The target was a YcaO domain-containing protein from Actinocatenispora.

Target sequence: MTDETTAYDAEHDTIDLAALTGGALPRRFAICTYSDDDGEPSLRYWGLQTADTAIGFGRGAVHSAASAERIARRLSLVYDVELLWLDPPPTSPDI

Starting nanobody, numbered sequentially like the target: EVQLVESGGGLVQAGGSLRLSCVASGIDLDFAYAAWYRQPPGNERDWVATILIEMTFIADSVKGRFTVSRDNAKNTLYLQMNSLEPEDTATYYCWDHNRNIWGQGTLVTVSS

Folding the sequences together gives this model.
Amino acid sequence: MTDETTAYDAEHDTIDLAALTGGALPRRFAICTYSDDDGEPSLRYWGLQTADTAIGFGRGAVHSAASAERIARRLSLVYDVELLWLDPPPTSPDI
Amino acid sequence: EVQLVESGGGLVQAGGSLRLSCVASGIDLDFAYAAWYRQPPGNERDWVATILIEMTFIADSVKGRFTVSRDNAKNTLYLQMNSLEPEDTATYYCWDHNRNIWGQGTLVTVSS
Repeated sequence: MTDETTAYDAEHDTIDLAALTGGALPRRFAICTYSDDDGEPSLRYWGLQTADTAIGFGRGAVHSAASAERIARRLSLVYDVELLWLDPPPTSPDI
Repeated sequence: EVQLVESGGGLVQAGGSLRLSCVASGIDLDFAYAAWYRQPPGNERDWVATILIEMTFIADSVKGRFTVSRDNAKNTLYLQMNSLEPEDTATYYCWDHNRNIWGQGTLVTVSS
């Protein structure tokens, strides 16, 4: 039997998600490429960036890397790319 | 059924302005990823502008003269066209990427 009931909640009766995650919530991102012909954007991936992991998905695939910037850099070997953050940058977290 | 209907086209003098509208019907669309294209008479369709999330993108040929926007409360995508030139004469189409649907087009004619 695990002891995760209310009996131990004297110190953990309220969980602060920001403190548990190190002060940063996941940020959403998108990665776009631009057409060489006319500059038209094309959305390649949607994704989430945690503190040390980025997961992007789109076109029926899932990719992971240490950061959204690394995923975008791989694409930049072939395409003109831009990483777009959908959430504001984190404030100065108390990590 | 979901449909896109463009309006606001017509005949305008060079240097004039028009605002095109694209209204989604059938359901509410957010136009999170949508675009305007134009097809000049006798030519292939060209990309004009894209709205993607909170970003807008404009083709170089019309940058500084055209802007794209949306009004989610009215379920409408807009193309504001200023300083129109005869080369802007075309049928203008809106496109919603997420549902891959096109409008029927609205004709813009710019006279010199």

All structures and outcomes here were computed, and none was confirmed by experiment.

## Trial 1

The Y33D/L52F variant was predicted to associate less readily than the starting design. Binder Y33, in CDR1, had hydrogen-bonded to the backbone of target P41 and L43 and rested against L43, while binder L52, in CDR2, touched target C32. The variant could not be placed reliably. Aspartate may have suited the nonpolar L43 poorly, or phenylalanine may have crowded C32.

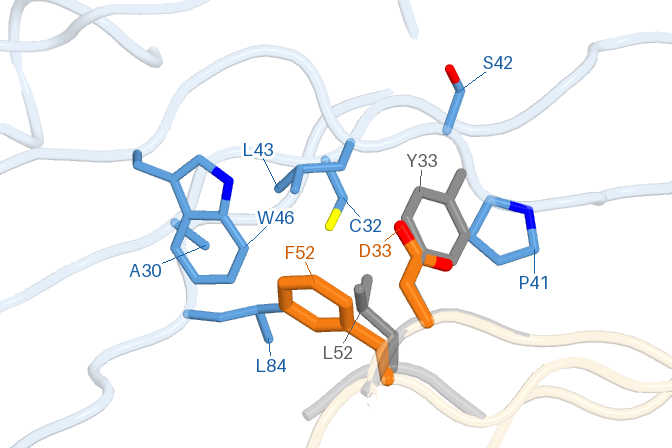
Y33D/L52F overlaid on the earlier pose near target C32, P41 and L43, with old side chains gray, new ones orange and target residues blue. Throughout, dashed lines are the polar contacts of just the one model drawn; the description keeps to bonds found in a majority of the models.

## Trial 2

Y33S/L52I/M55L/T56P was affinity-reducing in the prediction. In the binder's CDR2, M55 had lain against target L84, and T56 had no steady partner. No dependable pose emerged. The swaps at 52 and 55 conserved hydrophobic character, so suspicion fell more on the short serine or the backbone-restricting proline.

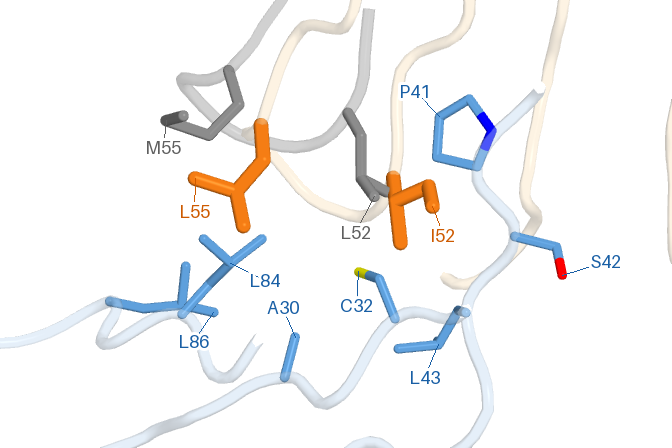
L52I and M55L near target C32, P41, L43, L84 and L86.

## Trial 3

Y33Q/I53P/F57R gave a predicted affinity loss. Two hydrophobic CDR2 contacts were at stake: binder I53 with target W46 and L86, and binder F57 with target Y34 and P41. The variant's position was uncertain. Proline could have distorted the loop, and arginine put a charge where a ring had met two other rings.

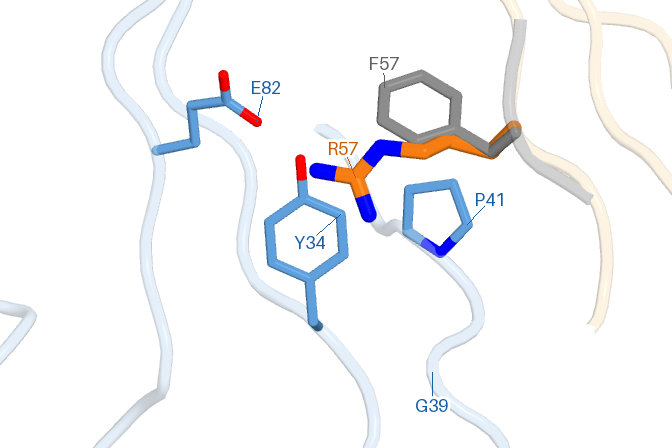
F57R overlaid on the earlier pose near target Y34 and P41.

## Trial 4

The Y33W/L52V/I53L variant was expected to bind less readily than the working design, still the starting sequence. All three binder positions had made nonpolar contacts, with target L43, C32 and W46/L86 respectively. The replacements were also hydrophobic, yet no clear pose resulted, suggesting that shape or the hydrogen bonding of binder Y33 also mattered.

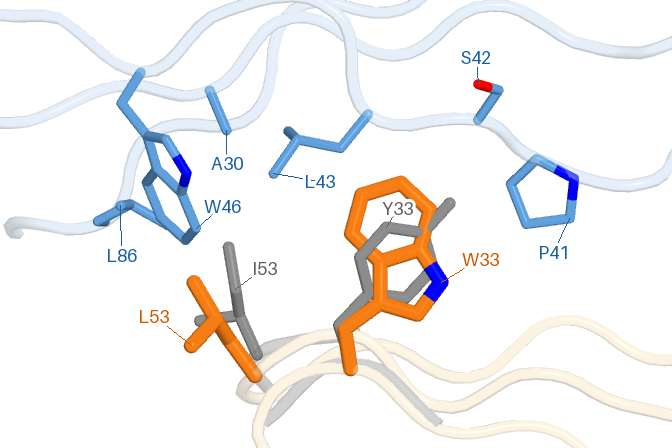
Y33W and I53L overlaid on the earlier pose near target L43, W46 and L86.

## Trial 5

Y33D/I53V/F57Y was computed to reduce affinity. It removed the binder's ring beside target L43, shortened the side chain facing target W46 and L86, and added a hydroxyl to the ring meeting target Y34 and P41. Without a trustworthy pose, these effects could not be separated.

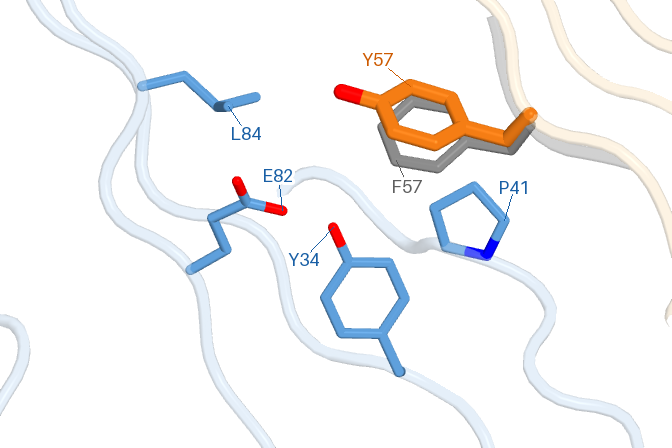
F57Y overlaid on the earlier pose near target Y34, P41 and L84.

## Trial 6

M55T/F57Y brought a predicted loss of affinity, and no reliable pose, even with binder Y33 intact. Both swaps added hydroxyls to side chains that had made nonpolar contacts, at target L84 and at Y34 and P41. Burying a hydroxyl without a partner is costly, which offered one plausible explanation.

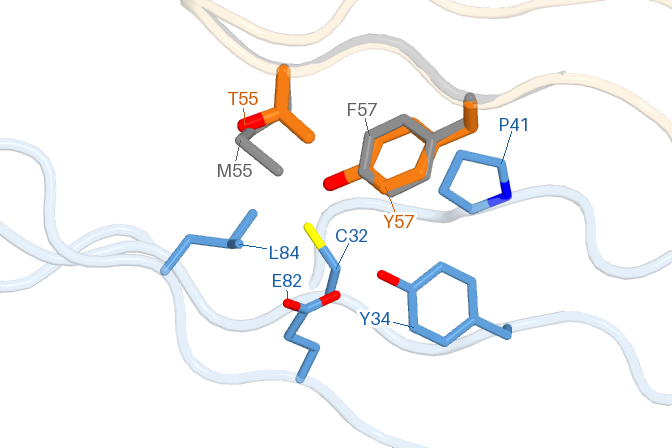
M55T/F57Y overlaid on the earlier pose near target Y34, P41 and L84.

## Trial 7

The L52I/I53L/M55L variant was predicted to associate more readily and became the working design. Binder I52 met target P41 and L43 in place of C32. Binder L53 kept target L86 but left W46, and binder L55 reached both L84 and L86. Elsewhere, binder E54 formed a salt bridge with target R28 and binder F57 gained target L84, while binder Y33 lost its hydrogen bond to P41.

The reshaped loop apparently fitted the target's hydrophobic strand residues better. Each swap had already appeared in a losing combination, so none could be judged apart from its companions.

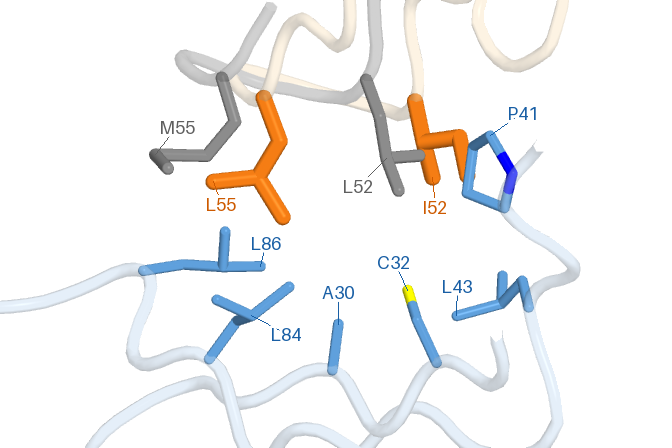
L52I and M55L near target C32, P41, L43, L84 and L86.

## Trial 8

L55I/F57E was strongly affinity-reducing in the prediction. Binder L55 and F57 had together covered target Y34, P41, L84 and L86, and the variant found no convincing placement. Glutamate was probably a poor match for this largely nonpolar patch, although isoleucine's branching near the backbone may also have hurt.

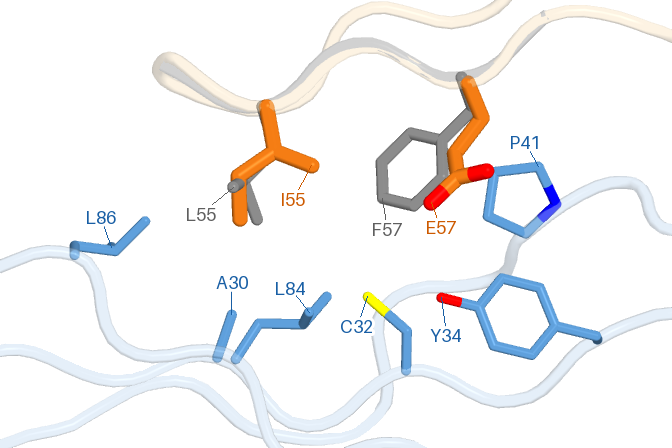
L55I/F57E overlaid on the earlier pose near target Y34, P41, L84 and L86.

## Trial 9

D28P/T50S gave a predicted affinity loss. Binder position 28, in CDR1, had no steady contact before or after, and S50, in CDR2, touched target P41 as threonine had. The losses lay elsewhere: binder E54 parted from target R28, L55 from target L86, and F57 from target L84. One or both swaps may have shifted how CDR2 sat.

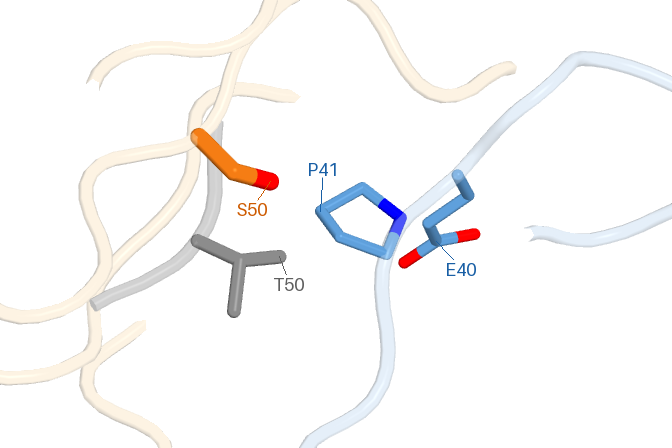
T50S near target E40 and P41.

## Trial 10

The A32S/Y33S/I58Y/N98D variant was predicted to associate far less readily than the working design and had no settled pose. Of these binder positions, only 33 had steadily engaged the target, at L43. Serine may have been too short to do so, though indirect effects from the other swaps remained possible.

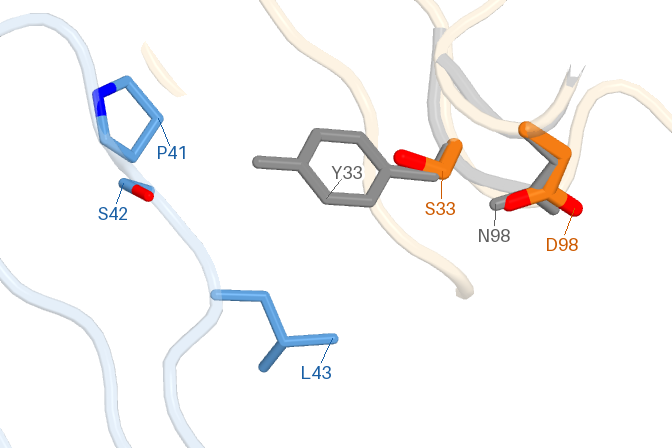
Y33S and N98D overlaid on the earlier pose near target P41, S42 and L43.

## Trial 11

Y33T/L55T/F57Y was computed to reduce affinity sharply, leaving the binder's placement unclear. The threonines offered less nonpolar surface to target L43, L84 and L86, and might not have reached the L43 backbone as binder Y33 had. The swap at 57 again added a hydroxyl beside target Y34 and P41.

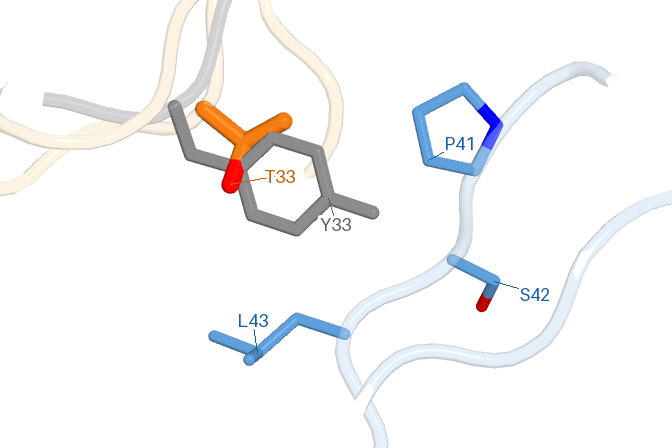
Y33T overlaid on the earlier pose near target P41, S42 and L43.

## Trial 12

E54W/L55I/F57Y produced a large predicted affinity loss. Tryptophan could not reproduce the salt bridge from binder E54 to target R28, and the other swaps altered both side chains touching target L84. No reliable pose remained to show which mattered most.

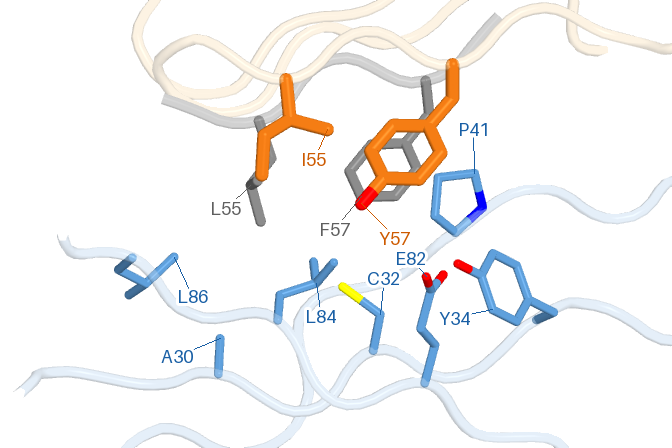
L55I and F57Y near target Y34, P41, L84 and L86.

## Trial 13

The Y33N/I52V/E54Y/L55F variant was expected to bind far less readily than the working design. Both binder side chains touching target L43 were shortened, the charge facing target R28 was removed, and a ring replaced the leucine against target L84 and L86. The pose was indeterminate, and any of these could have contributed.

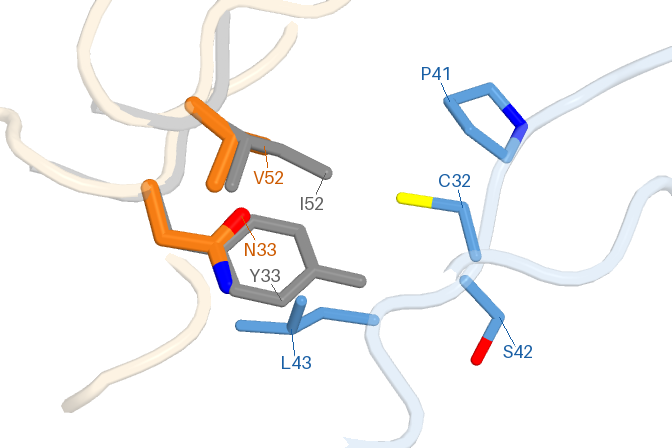
Y33N and I52V overlaid on the earlier pose near target P41 and L43.

## Trial 14

A32S/H97K was affinity-enhancing in the prediction and was carried into the working design. Binder H97, in CDR3, had no steady contact, whereas K97 formed a salt bridge with target E40. Lysine's reach and dependable positive charge suited that acidic partner. Binder position 32 stayed free of steady contacts, so lysine was the likelier cause, though it was not tested alone.

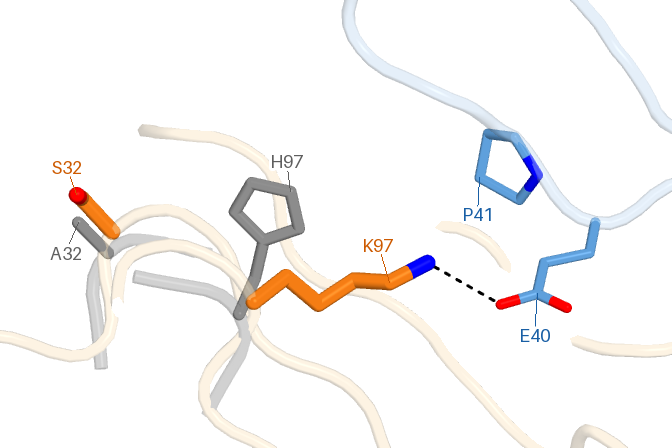
A32S/H97K near target E40 and P41.

## Trial 15

L55V/F57Q/K97S gave a large predicted affinity loss, with no credible pose. Serine could not maintain the binder's new salt bridge to target E40. Meanwhile, the smaller valine and polar glutamine probably covered target Y34, P41, L84 and L86 less well than leucine and phenylalanine had.

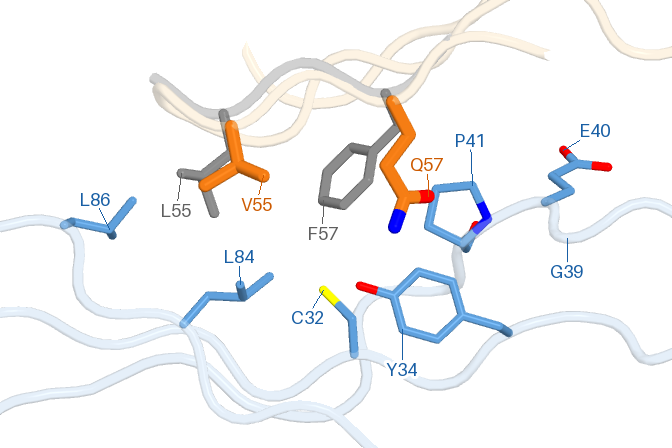
L55V and F57Q overlaid on the earlier pose near target Y34, P41, L84 and L86.

## Trial 16

The T50S/I52T/E54Q/F57L variant was predicted to associate far less readily and could not be positioned with confidence. Binder positions 50, 52 and 57 had all touched target P41, and each became smaller. Glutamine at 54 kept the length of glutamate but lacked the charge that had paired with target R28.

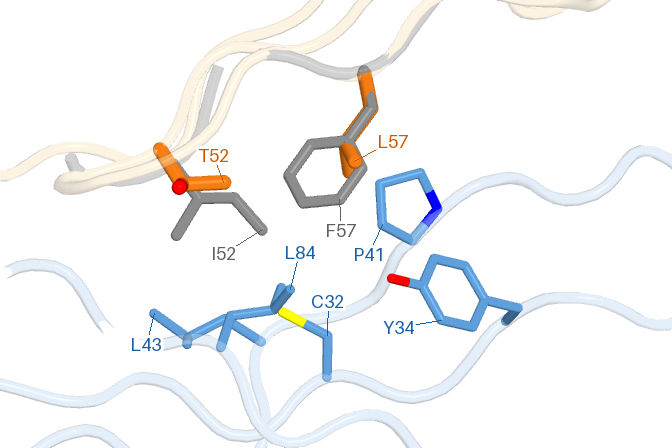
I52T and F57L overlaid on the earlier pose near target Y34, P41, L43 and L84.

## Trial 17

I52Y/L55F/F57D/K97F was computed to be strongly affinity-reducing. Bulky rings replaced the binder's aliphatic contacts with target P41, L43, L84 and L86, aspartate displaced the ring beside target Y34, and the charge facing target E40 vanished. No firm pose emerged, so crowding and mismatched charge both remained possible explanations.

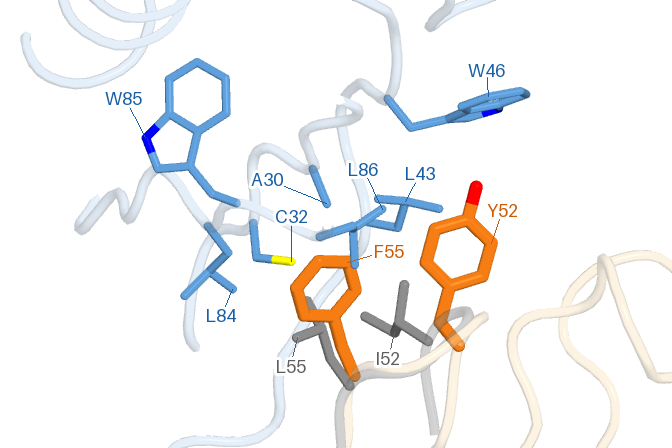
I52Y and L55F overlaid on the earlier pose near target L43, L84 and L86.

## Trial 18

D30E/Y33Q/T50S/I58L brought a predicted affinity gain and became the working design. Binder Q33 preserved tyrosine's backbone hydrogen bond and nonpolar contact with target L43, and S50 still touched target P41. Binder positions 30 and 58 made no steady contacts either way. Binder K97 gained hydrogen bonds to target S42 and the P41 backbone, while binder framework residue Y37 lost its hydrogen bond and packing with target E40.

Glutamine was apparently long enough to do tyrosine's job, and the slimmer side chains may have given lysine room. Y33Q and T50S had both featured in earlier losses, so the credit belonged to the combination.

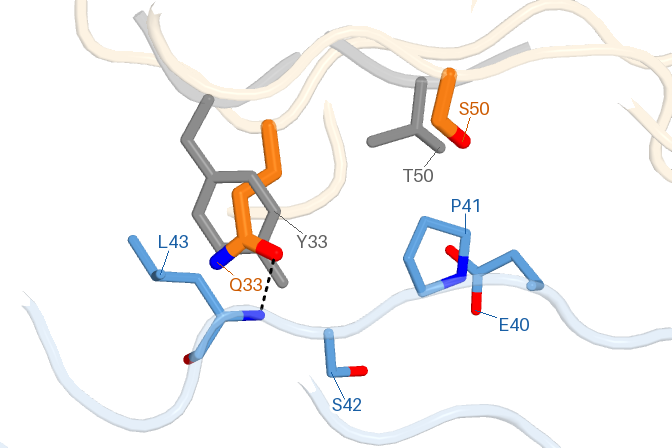
Y33Q and T50S near target E40, P41, S42 and L43.

## Trial 19

The Q33R/L55K variant was predicted to associate far less readily than the working design. Both swaps put positive charges at binder positions that had touched target leucines, L43 for one and L84 and L86 for the other. No dependable pose resulted, perhaps because those nonpolar surfaces could not compensate for stripping water from the charges.

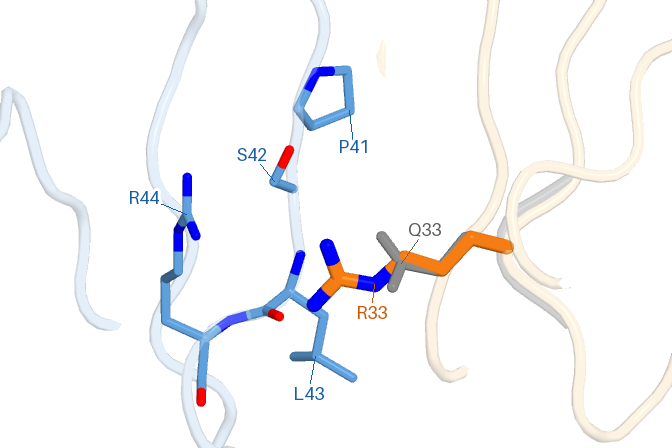
Q33R overlaid on the earlier pose near target P41, L43 and R44.

## What the predictions favored

The best design came from trial 18 and carried D30E/A32S/Y33Q/T50S/L52I/I53L/M55L/I58L/H97K. Its predicted binding was far better than that of the start, with a moderately confident interface.

Final sequence: EVQLVESGGGLVQAGGSLRLSCVASGIDLEFSQAAWYRQPPGNERDWVASIILELTFLADSVKGRFTVSRDNAKNTLYLQMNSLEPEDTATYYCWDKNRNIWGQGTLVTVSS

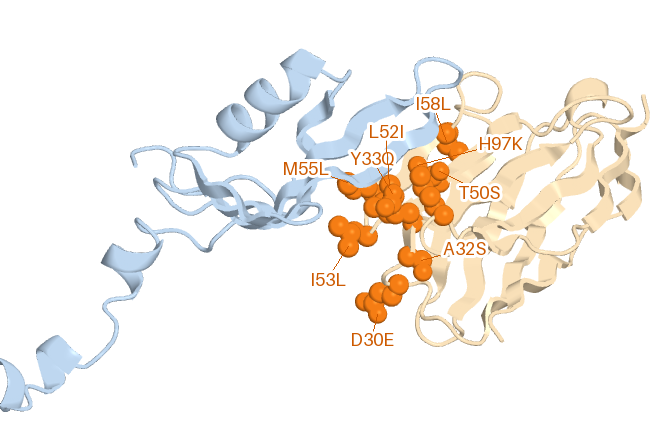
The whole final complex, with the target pale blue, the binder pale orange and side chains that differ from the start as orange spheres.

The predictions favored a hydrophobic center built around target P41. Binder I52 covered P41 and L43, L55 covered L84 and L86, and F57 spanned Y34, P41 and L84. A small serine or threonine at binder position 50 also met P41, and the untested framework residue W47 lay along target D38 to P41.

Around this center, they favored polar side chains with specific partners: binder E54 for target R28, and binder K97 for target E40, S42 and the P41 backbone. Binder position 33 suited a long, neutral side chain, glutamine or tyrosine, able both to touch target L43 and to hydrogen-bond to its backbone.

They disfavored short or charged residues at binder position 33, aromatic rings at 52 or 55, polar or beta-branched residues at 55, removal of the charge at 54 or 97, and every replacement tried for F57, even tyrosine. Because all swaps came in groups, these were tendencies of combinations, and a swap in one losing variant could still belong in a better design.